A tryptophan in a loop near the N terminus is the most distinctive residue of the binding site on the Sm domain of chicken Enhancer of mRNA-decapping protein 3. The binder is a nanobody, numbered sequentially along its chain rather than by an antibody scheme. All structures and outcomes here are computed predictions, not laboratory measurements.

Target: MATDWLGSIVSINCGESLGVYQGRVSAVDQVSQTISLTRPFHNGVKCLVPEVTFRAGDITELKILEIP

Starting nanobody: QVQLVESGGGLVQPGGSLRLSCAASGFTSSDRYAFAMGWFRQAPGQGLEAVAAIIVGLNLTYYADSVKGRFTISRDNSKNTLYLQMNSLRAEDTAVYYCAARTSLVFTLNSGWDYWGQGTLVTVSS

Predicted complex (target, then binder):
């Protein structure tokens, strides 16, 4: 359905081993239960890939940092 | 002030089904809905257990391993109502079930739930 937070900047904590990502929400897939971020940062460092995708089940914390 | 009112609890035989409802009200116009809502349960002598949760604006869902495949969380945006469809019920599902919500823009499954309903009792017994 509608994704009110599409385009928001978020922080996603994936636990200690995977760390924390920040980026802009580019897509949410409700069938696969995934969320994708563009221009991602990982533990404060810009990622080389343009987009990362997370399964909702791997997220321990999700925080909205900035709304479009 | 956010208010949550649960309904739909009752007595059911093992293998049966129930649907819990949680009517939510009192959200601000800018946040129309809670950021996240969830169902928790407490069996006699036990602590609270997170059963299922949804991050509302993202429509992302979480389930406890003990209920995956049997329970489904959902929302009706037009009624501002949270549901828990419980199928294939077992005796160990017997508990008071609570609806919870948070309005801050942070989701953490096991903490930070600001608003709670009164609870609705589900008893699964022969």
């Amino acid at each position: 359905m509608a994704t009110d937070w599409l385009g928001s900047i978020v922080s996603i904590n994936c636990g200690e081993s995977l760390g924390v990502y920040q980026g802009r929400v580019s897509a949410v897939d409700q069938v696969s239960q995934t969320i994708s971020l563009t221009r991602p940062f990982h533990n404060g460092v810009k990622c080389l890939v343009p987009e990362v995708t997370f399964r909702a089940g791997d997220i321990t914390e999700l925080k909205i940092l900035e709304i479009p | 002030q956010v208010q949550l009112v649960e309904s739909g609890g009752g007595l059911v035989q093992p293998g049966g089904s129930l649907r819990l409802s949680c009517a939510a009200s009192g959200f601000t116009s800018s946040d129309r809905y809670a950021f996240a809502m969830g169902w928790f349960r407490q069996a006699p002598g036990q602590g609270l257990e997170a059963v299922a949760a949804i991050i509302v604006g993202l429509n992302l869902t979480y389930y406890a391993d003990s209920v995956k495949g049997r329970f489904t969380i959902s929302r009706d945006n037009s009624k501002n109502t949270l549901y828990l469809q419980m199928n294939s019920l077992r005796a160990e599902d017997t508990a008071v079930y609570y609806c919870a919500a948070r309005t801050s823009l942070v989701f953490t499954l096991n903490s930070g739930w600001d608003y709670w309903g009164q609870g609705t009792l589900v008893t699964v017994s022969s």

Each variant is compared with its parent, the best design so far. Replacements are always in the binder.

## Variant 1: G57->A

The CDR2 replacement G57->A loosens the predicted hold on the target. In the parent, G57 forms a main-chain hydrogen bond with target D4, but the alanine variant cannot be placed reliably. The loop may need a conformation that glycine adopts most easily.

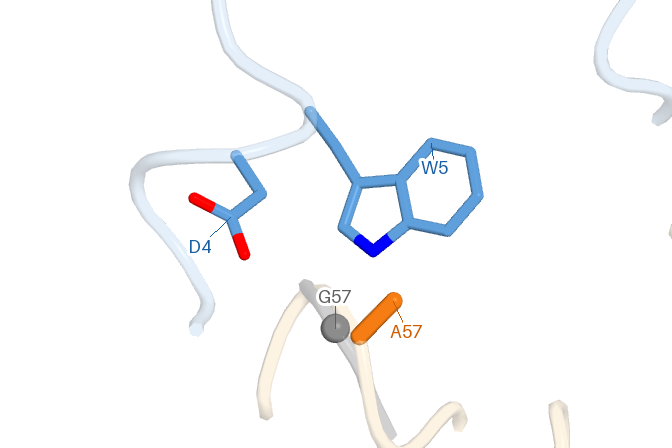
G57->A beside target D4 and W5, with the old side chain gray, the new one orange and target residues blue. Dashes in these pictures mark polar contacts in a single prediction; some don't hold up in repeat predictions, and the text doesn't count them.

## Variant 2: L105->G

After L105->G in CDR3, predicted binding deteriorates sharply. Leucine rests against target W5 and I64, and its backbone hydrogen-bonds to that of I64. Glycine leaves the complex uncertain, probably because this hydrophobic patch loses its cover.

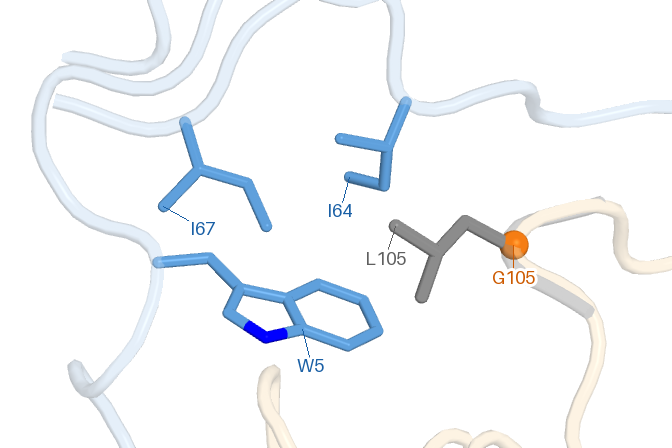
L105->G near target W5, I64 and I67.

## Variant 3: F107->W

Computed binding strength for F107->W is far lower than for the parent. This CDR3 residue pairs its backbone with target L62, and no dependable arrangement emerges with tryptophan. The larger ring may disturb that pairing.

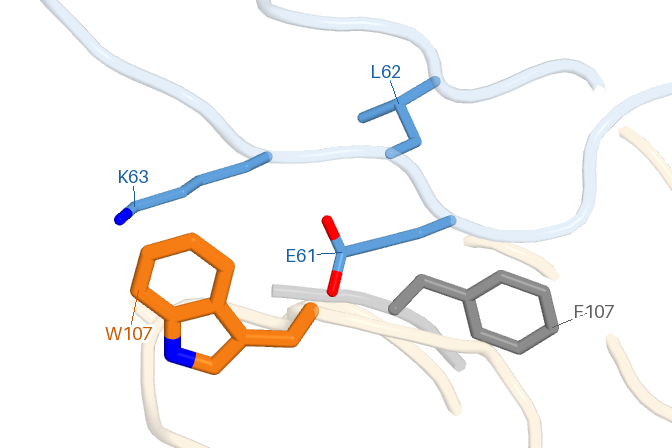
F107->W overlaid on the parent's pose, with target E61, L62 and K63.

## Variant 4: L105->K + V106->D

For predicted binding, L105->K + V106->D is detrimental. In the parent, L105 covers target W5 and I64, while V106 lies against target E61 and K63. The variant's position is unresolved. Lysine may suit the nonpolar patch poorly, and aspartate may repel E61, but their effects cannot be separated.

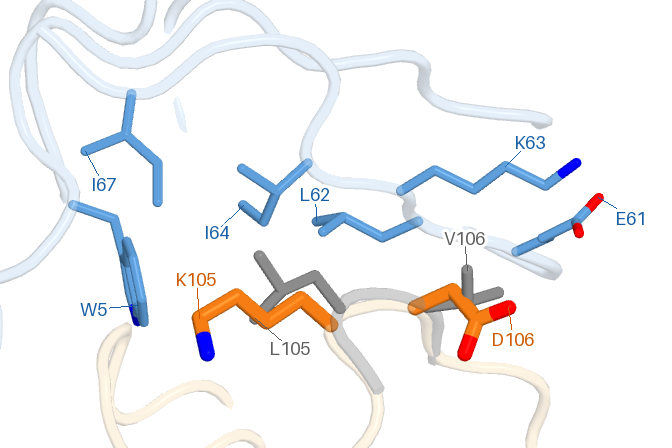
L105->K + V106->D near target W5, E61, K63 and I64.

## Variant 5: T108->R

The CDR3 replacement T108->R tightens the modelled hold. Threonine only grazes target T60 and E61, whereas arginine lies along E61 and forms a salt bridge, the likely source of the gain.

CDR2 also adjusts. G57 gains a backbone hydrogen bond to target W5, and N59 gains one to target Q30 and contacts target A2, while T61 loses its hydrogen bonds to target Q33. This variant becomes the parent.

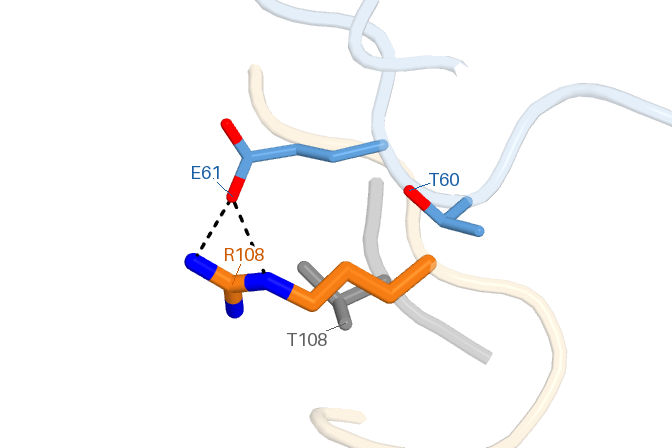
T108->R beside target T60 and E61.

## Variant 6: V106->T

After V106->T, predicted binding remains comparable. Threonine has valine's branched shape and meets the same target residues, E61 and K63, so its hydroxyl appears to be tolerated. The parent keeps valine.

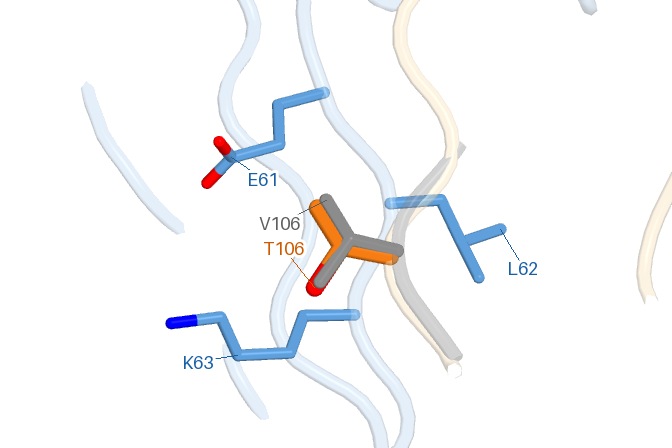
V106->T beside target E61, L62 and K63.

## Variant 7: L109->N

Expected binding strength for L109->N is far below the parent's. This CDR3 leucine only brushes target T60, and the variant has no well-defined placement. So light a contact does not explain the loss; leucine may instead support the loop's shape.

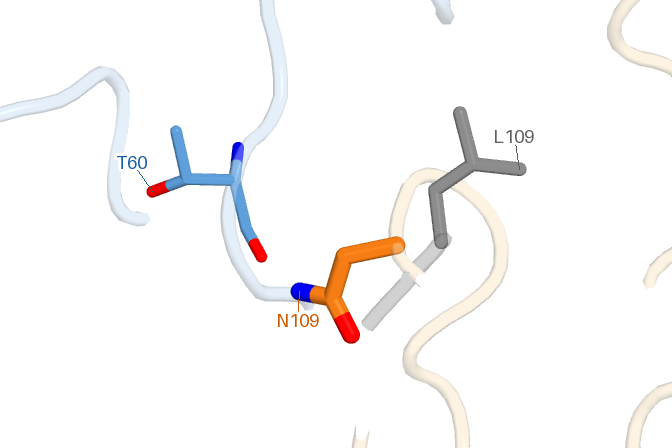
L109->N overlaid on the parent's pose, with target T60.

## Variant 8: A34->P + V106->T

For modelled binding, A34->P + V106->T is beneficial. Position 34 in CDR1 makes no persistent target contact as either residue, and T106 retains the contacts with target E61 and K63. Binder T61 regains its hydrogen bonds to target Q33.

Because V106->T alone is neutral, proline probably contributes, alone or together with threonine, perhaps by stiffening CDR1. Both replacements are carried forward.

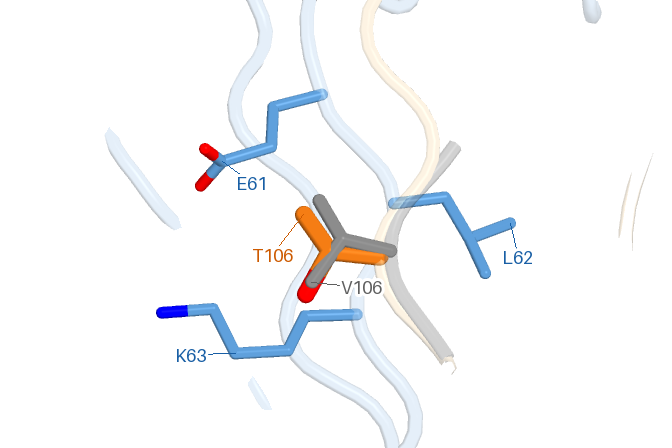
V106->T with target E61, L62 and K63.

## Variant 9: L58->Y + T61->S

Together, L58->Y + T61->S in CDR2 greatly loosen the predicted hold. L58 sits against target W5 and L62, and T61 hydrogen-bonds to target Q33, but the variant yields no trustworthy complex. Tyrosine may crowd the hydrophobic site, or serine may position its hydroxyl less firmly.

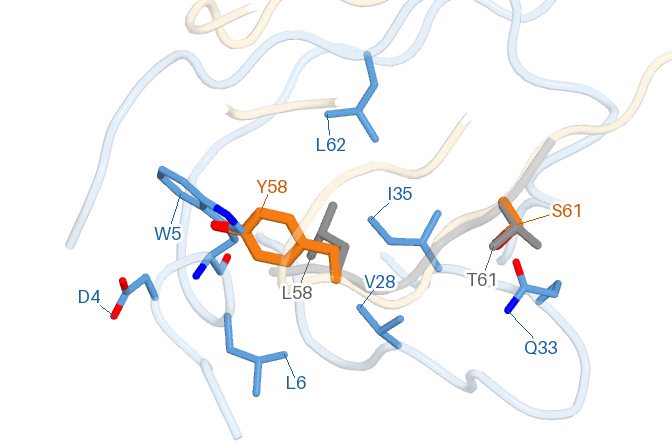
L58->Y + T61->S overlaid on the parent's pose, with target W5, Q33 and L62.

## Variant 10: L60->V + R108->H

After L60->V + R108->H, computed binding deteriorates severely. L60 in CDR2 nestles among target V28, Q33, I35 and A56, and R108 pairs with target E61. The new contacts are uncertain. Valine has less reach, and histidine is shorter than arginine and mostly uncharged, so either could be responsible.

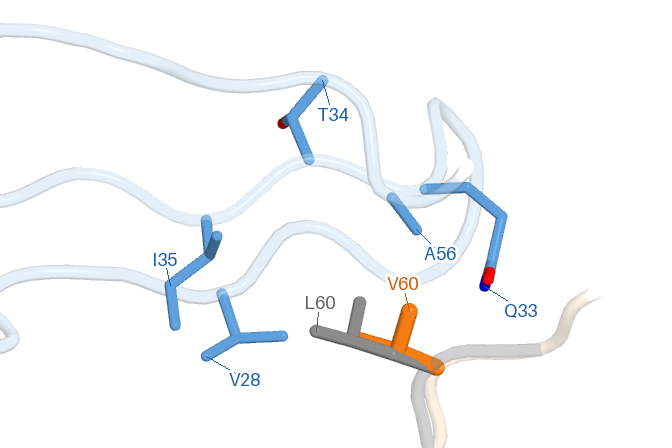
L60->V overlaid on the parent's pose, with target V28, Q33, I35 and A56.

## Variant 11: L58->M

Predicted binding strength for L58->M is higher than for the parent. Methionine keeps leucine's contacts with target W5 and L62 and also reaches V28 and I35. Its flexible, unbranched chain seems to fit this hydrophobic pocket more fully. M58 joins the parent.

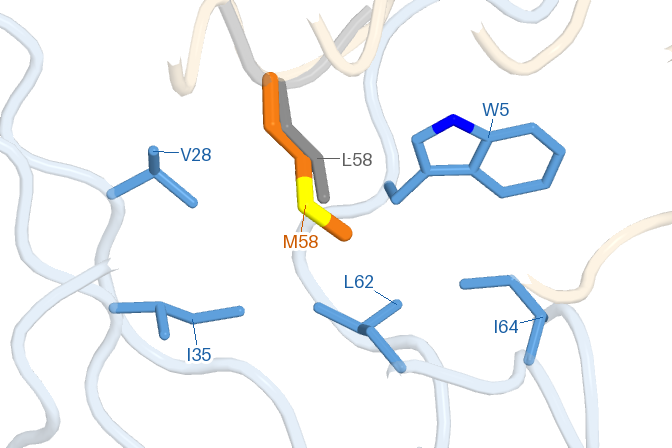
L58->M among target W5, V28, I35 and L62.

## Variant 12: G57->K + M58->F

For expected binding, G57->K + M58->F is strongly detrimental. In this parent, G57 lightly touches target T3, D4 and W5; lysine skims only W5. Phenylalanine keeps methionine's contacts and adds target I64 and a backbone hydrogen bond to target Q30.

However, binder F35 loses its contact with W5, and binder N59 loses its backbone hydrogen bond to target Q33. Bulk at either position may displace neighboring interactions.

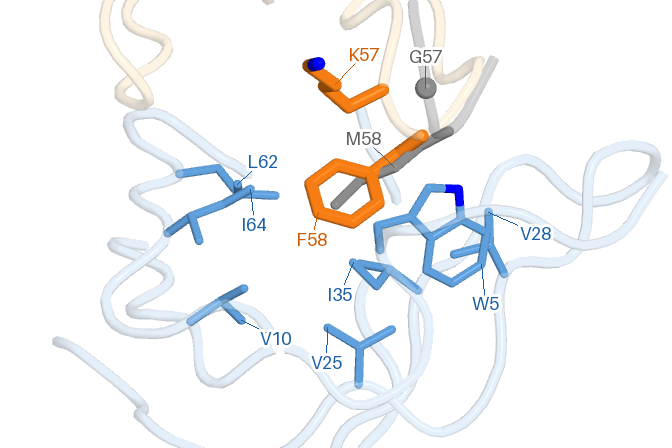
G57->K + M58->F among target W5, V28, I35, L62 and I64.

## Variant 13: R32->G + R108->E

With R32->G + R108->E, the modelled hold is much looser. R32 in CDR1 has no lasting target contact, whereas R108 forms the salt bridge with target E61. No reliable placement is found. Repulsion between the glutamates is plausible, although glycine could also unsettle CDR1.

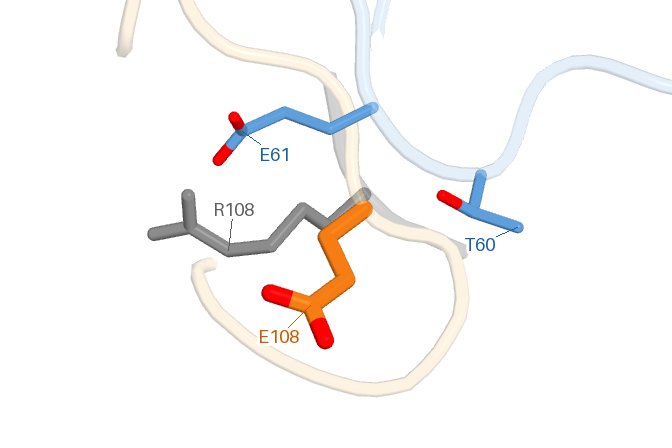
R108->E overlaid on the parent's pose, with target T60 and E61.

## Variant 14: G57->S

After G57->S, predicted binding deteriorates greatly. Where glycine makes only glancing contact, serine touches and hydrogen-bonds to target W5 and pairs its backbone with target A2. Meanwhile, binder L60 loses contact with target I35. As with alanine and lysine, a side chain here may distort CDR2, at a cost that new local bonds do not repay.

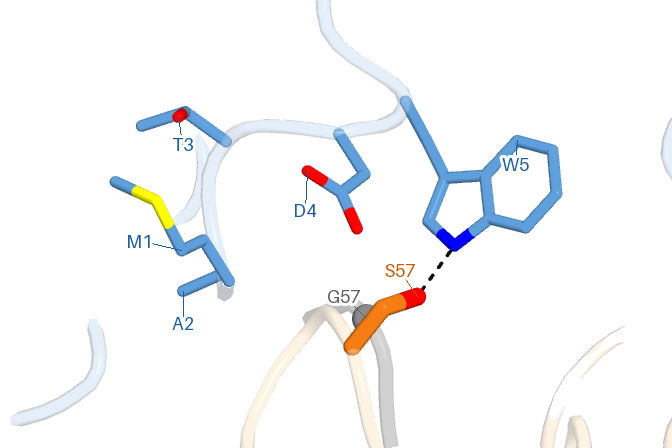
G57->S beside target A2, T3, D4 and W5.

## Variant 15: F35->G

Computed binding strength for F35->G falls far below the parent's. This CDR1 ring lies against target W5 and I64, and without it the binding geometry is uncertain. It probably shares with binder L105 the burial of that patch.

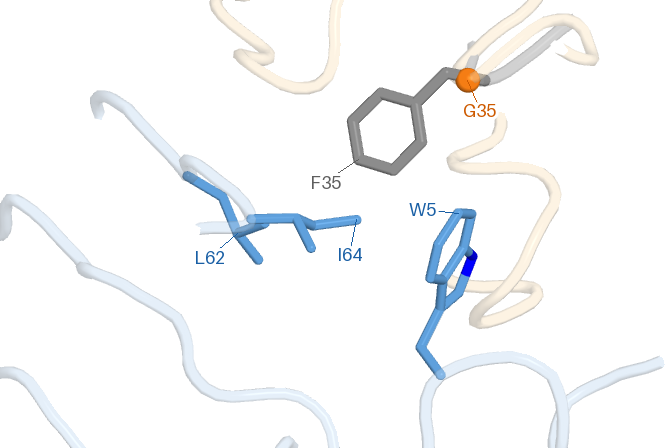
F35->G near target W5, L62 and I64.

## Variant 16: F107->L

For predicted binding, F107->L is highly detrimental. Leucine could in principle keep the backbone hydrogen bond to target L62, yet no convincing complex results. Since tryptophan also fares poorly, phenylalanine's particular shape may brace CDR3, though the target contacts do not show this.

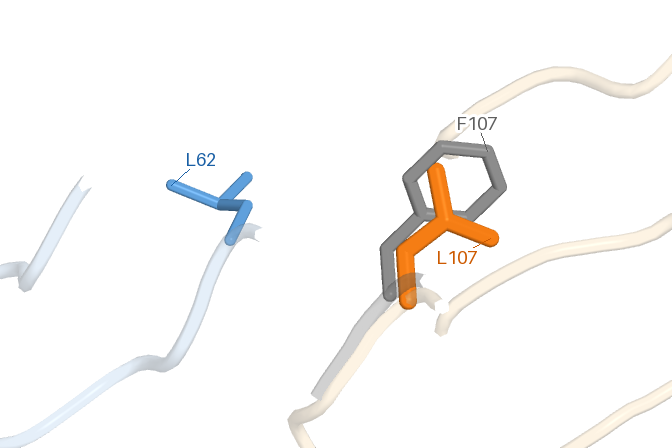
F107->L overlaid on the parent's pose, with target L62.

## Variant 17: Y62->L

The CDR2 replacement Y62->L leaves the predicted hold neither tighter nor looser. Leucine still touches target A56 but lacks tyrosine's hydrogen bond to its backbone. New backbone hydrogen bonds, from binder G57 to target D4 and from binder M58 to target Q30, may compensate. The parent keeps tyrosine.

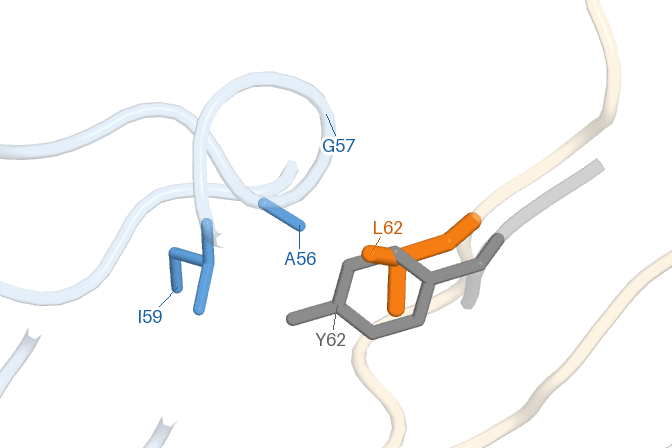
Y62->L beside target A56, G57 and I59.

## What the target favors

The best design is variant 11, which carries A34->P + L58->M + V106->T + T108->R. Its predicted binding is far better than that of the starting nanobody, and its interface is modelled with moderate confidence.

Final nanobody: QVQLVESGGGLVQPGGSLRLSCAASGFTSSDRYPFAMGWFRQAPGQGLEAVAAIIVGMNLTYYADSVKGRFTISRDNSKNTLYLQMNSLRAEDTAVYYCAARTSLTFRLNSGWDYWGQGTLVTVSS

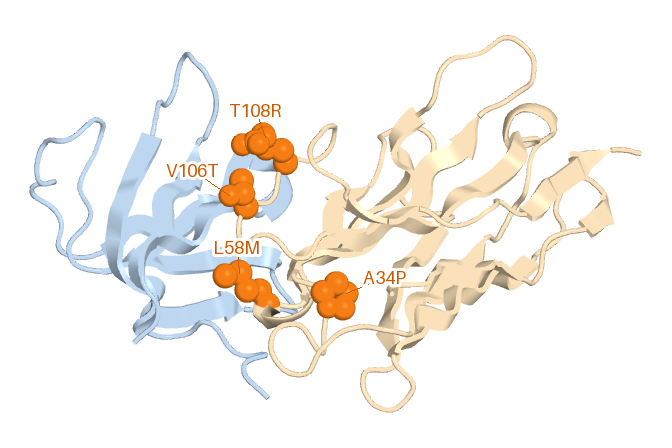
The final complex, with the target pale blue, the binder pale orange and side chains that differ from the start as orange spheres.

The predictions favor hydrophobic cover for target W5 and I64, supplied by binder F35 and L105. In CDR2, they favor a flexible methionine at 58 reaching toward target V28 and I35. Binder L60 and T61 add packing and hydrogen bonds nearby, although neither is tested alone. In CDR3, they favor backbone pairing with target L62 and I64, phenylalanine at 107 and arginine at 108 opposite target E61. Binder L109, and probably P34, help despite little direct contact. Position 106 accepts valine or threonine, and position 62 accepts tyrosine or leucine.

The predictions disfavor adding a side chain at binder position 57, removing those at 35 or 105, resizing F107 and placing asparagine at 109. On the weaker evidence of paired replacements, they also disfavor aromatic rings at 58, charges at 105 and 106, and loss of the positive charge at 108.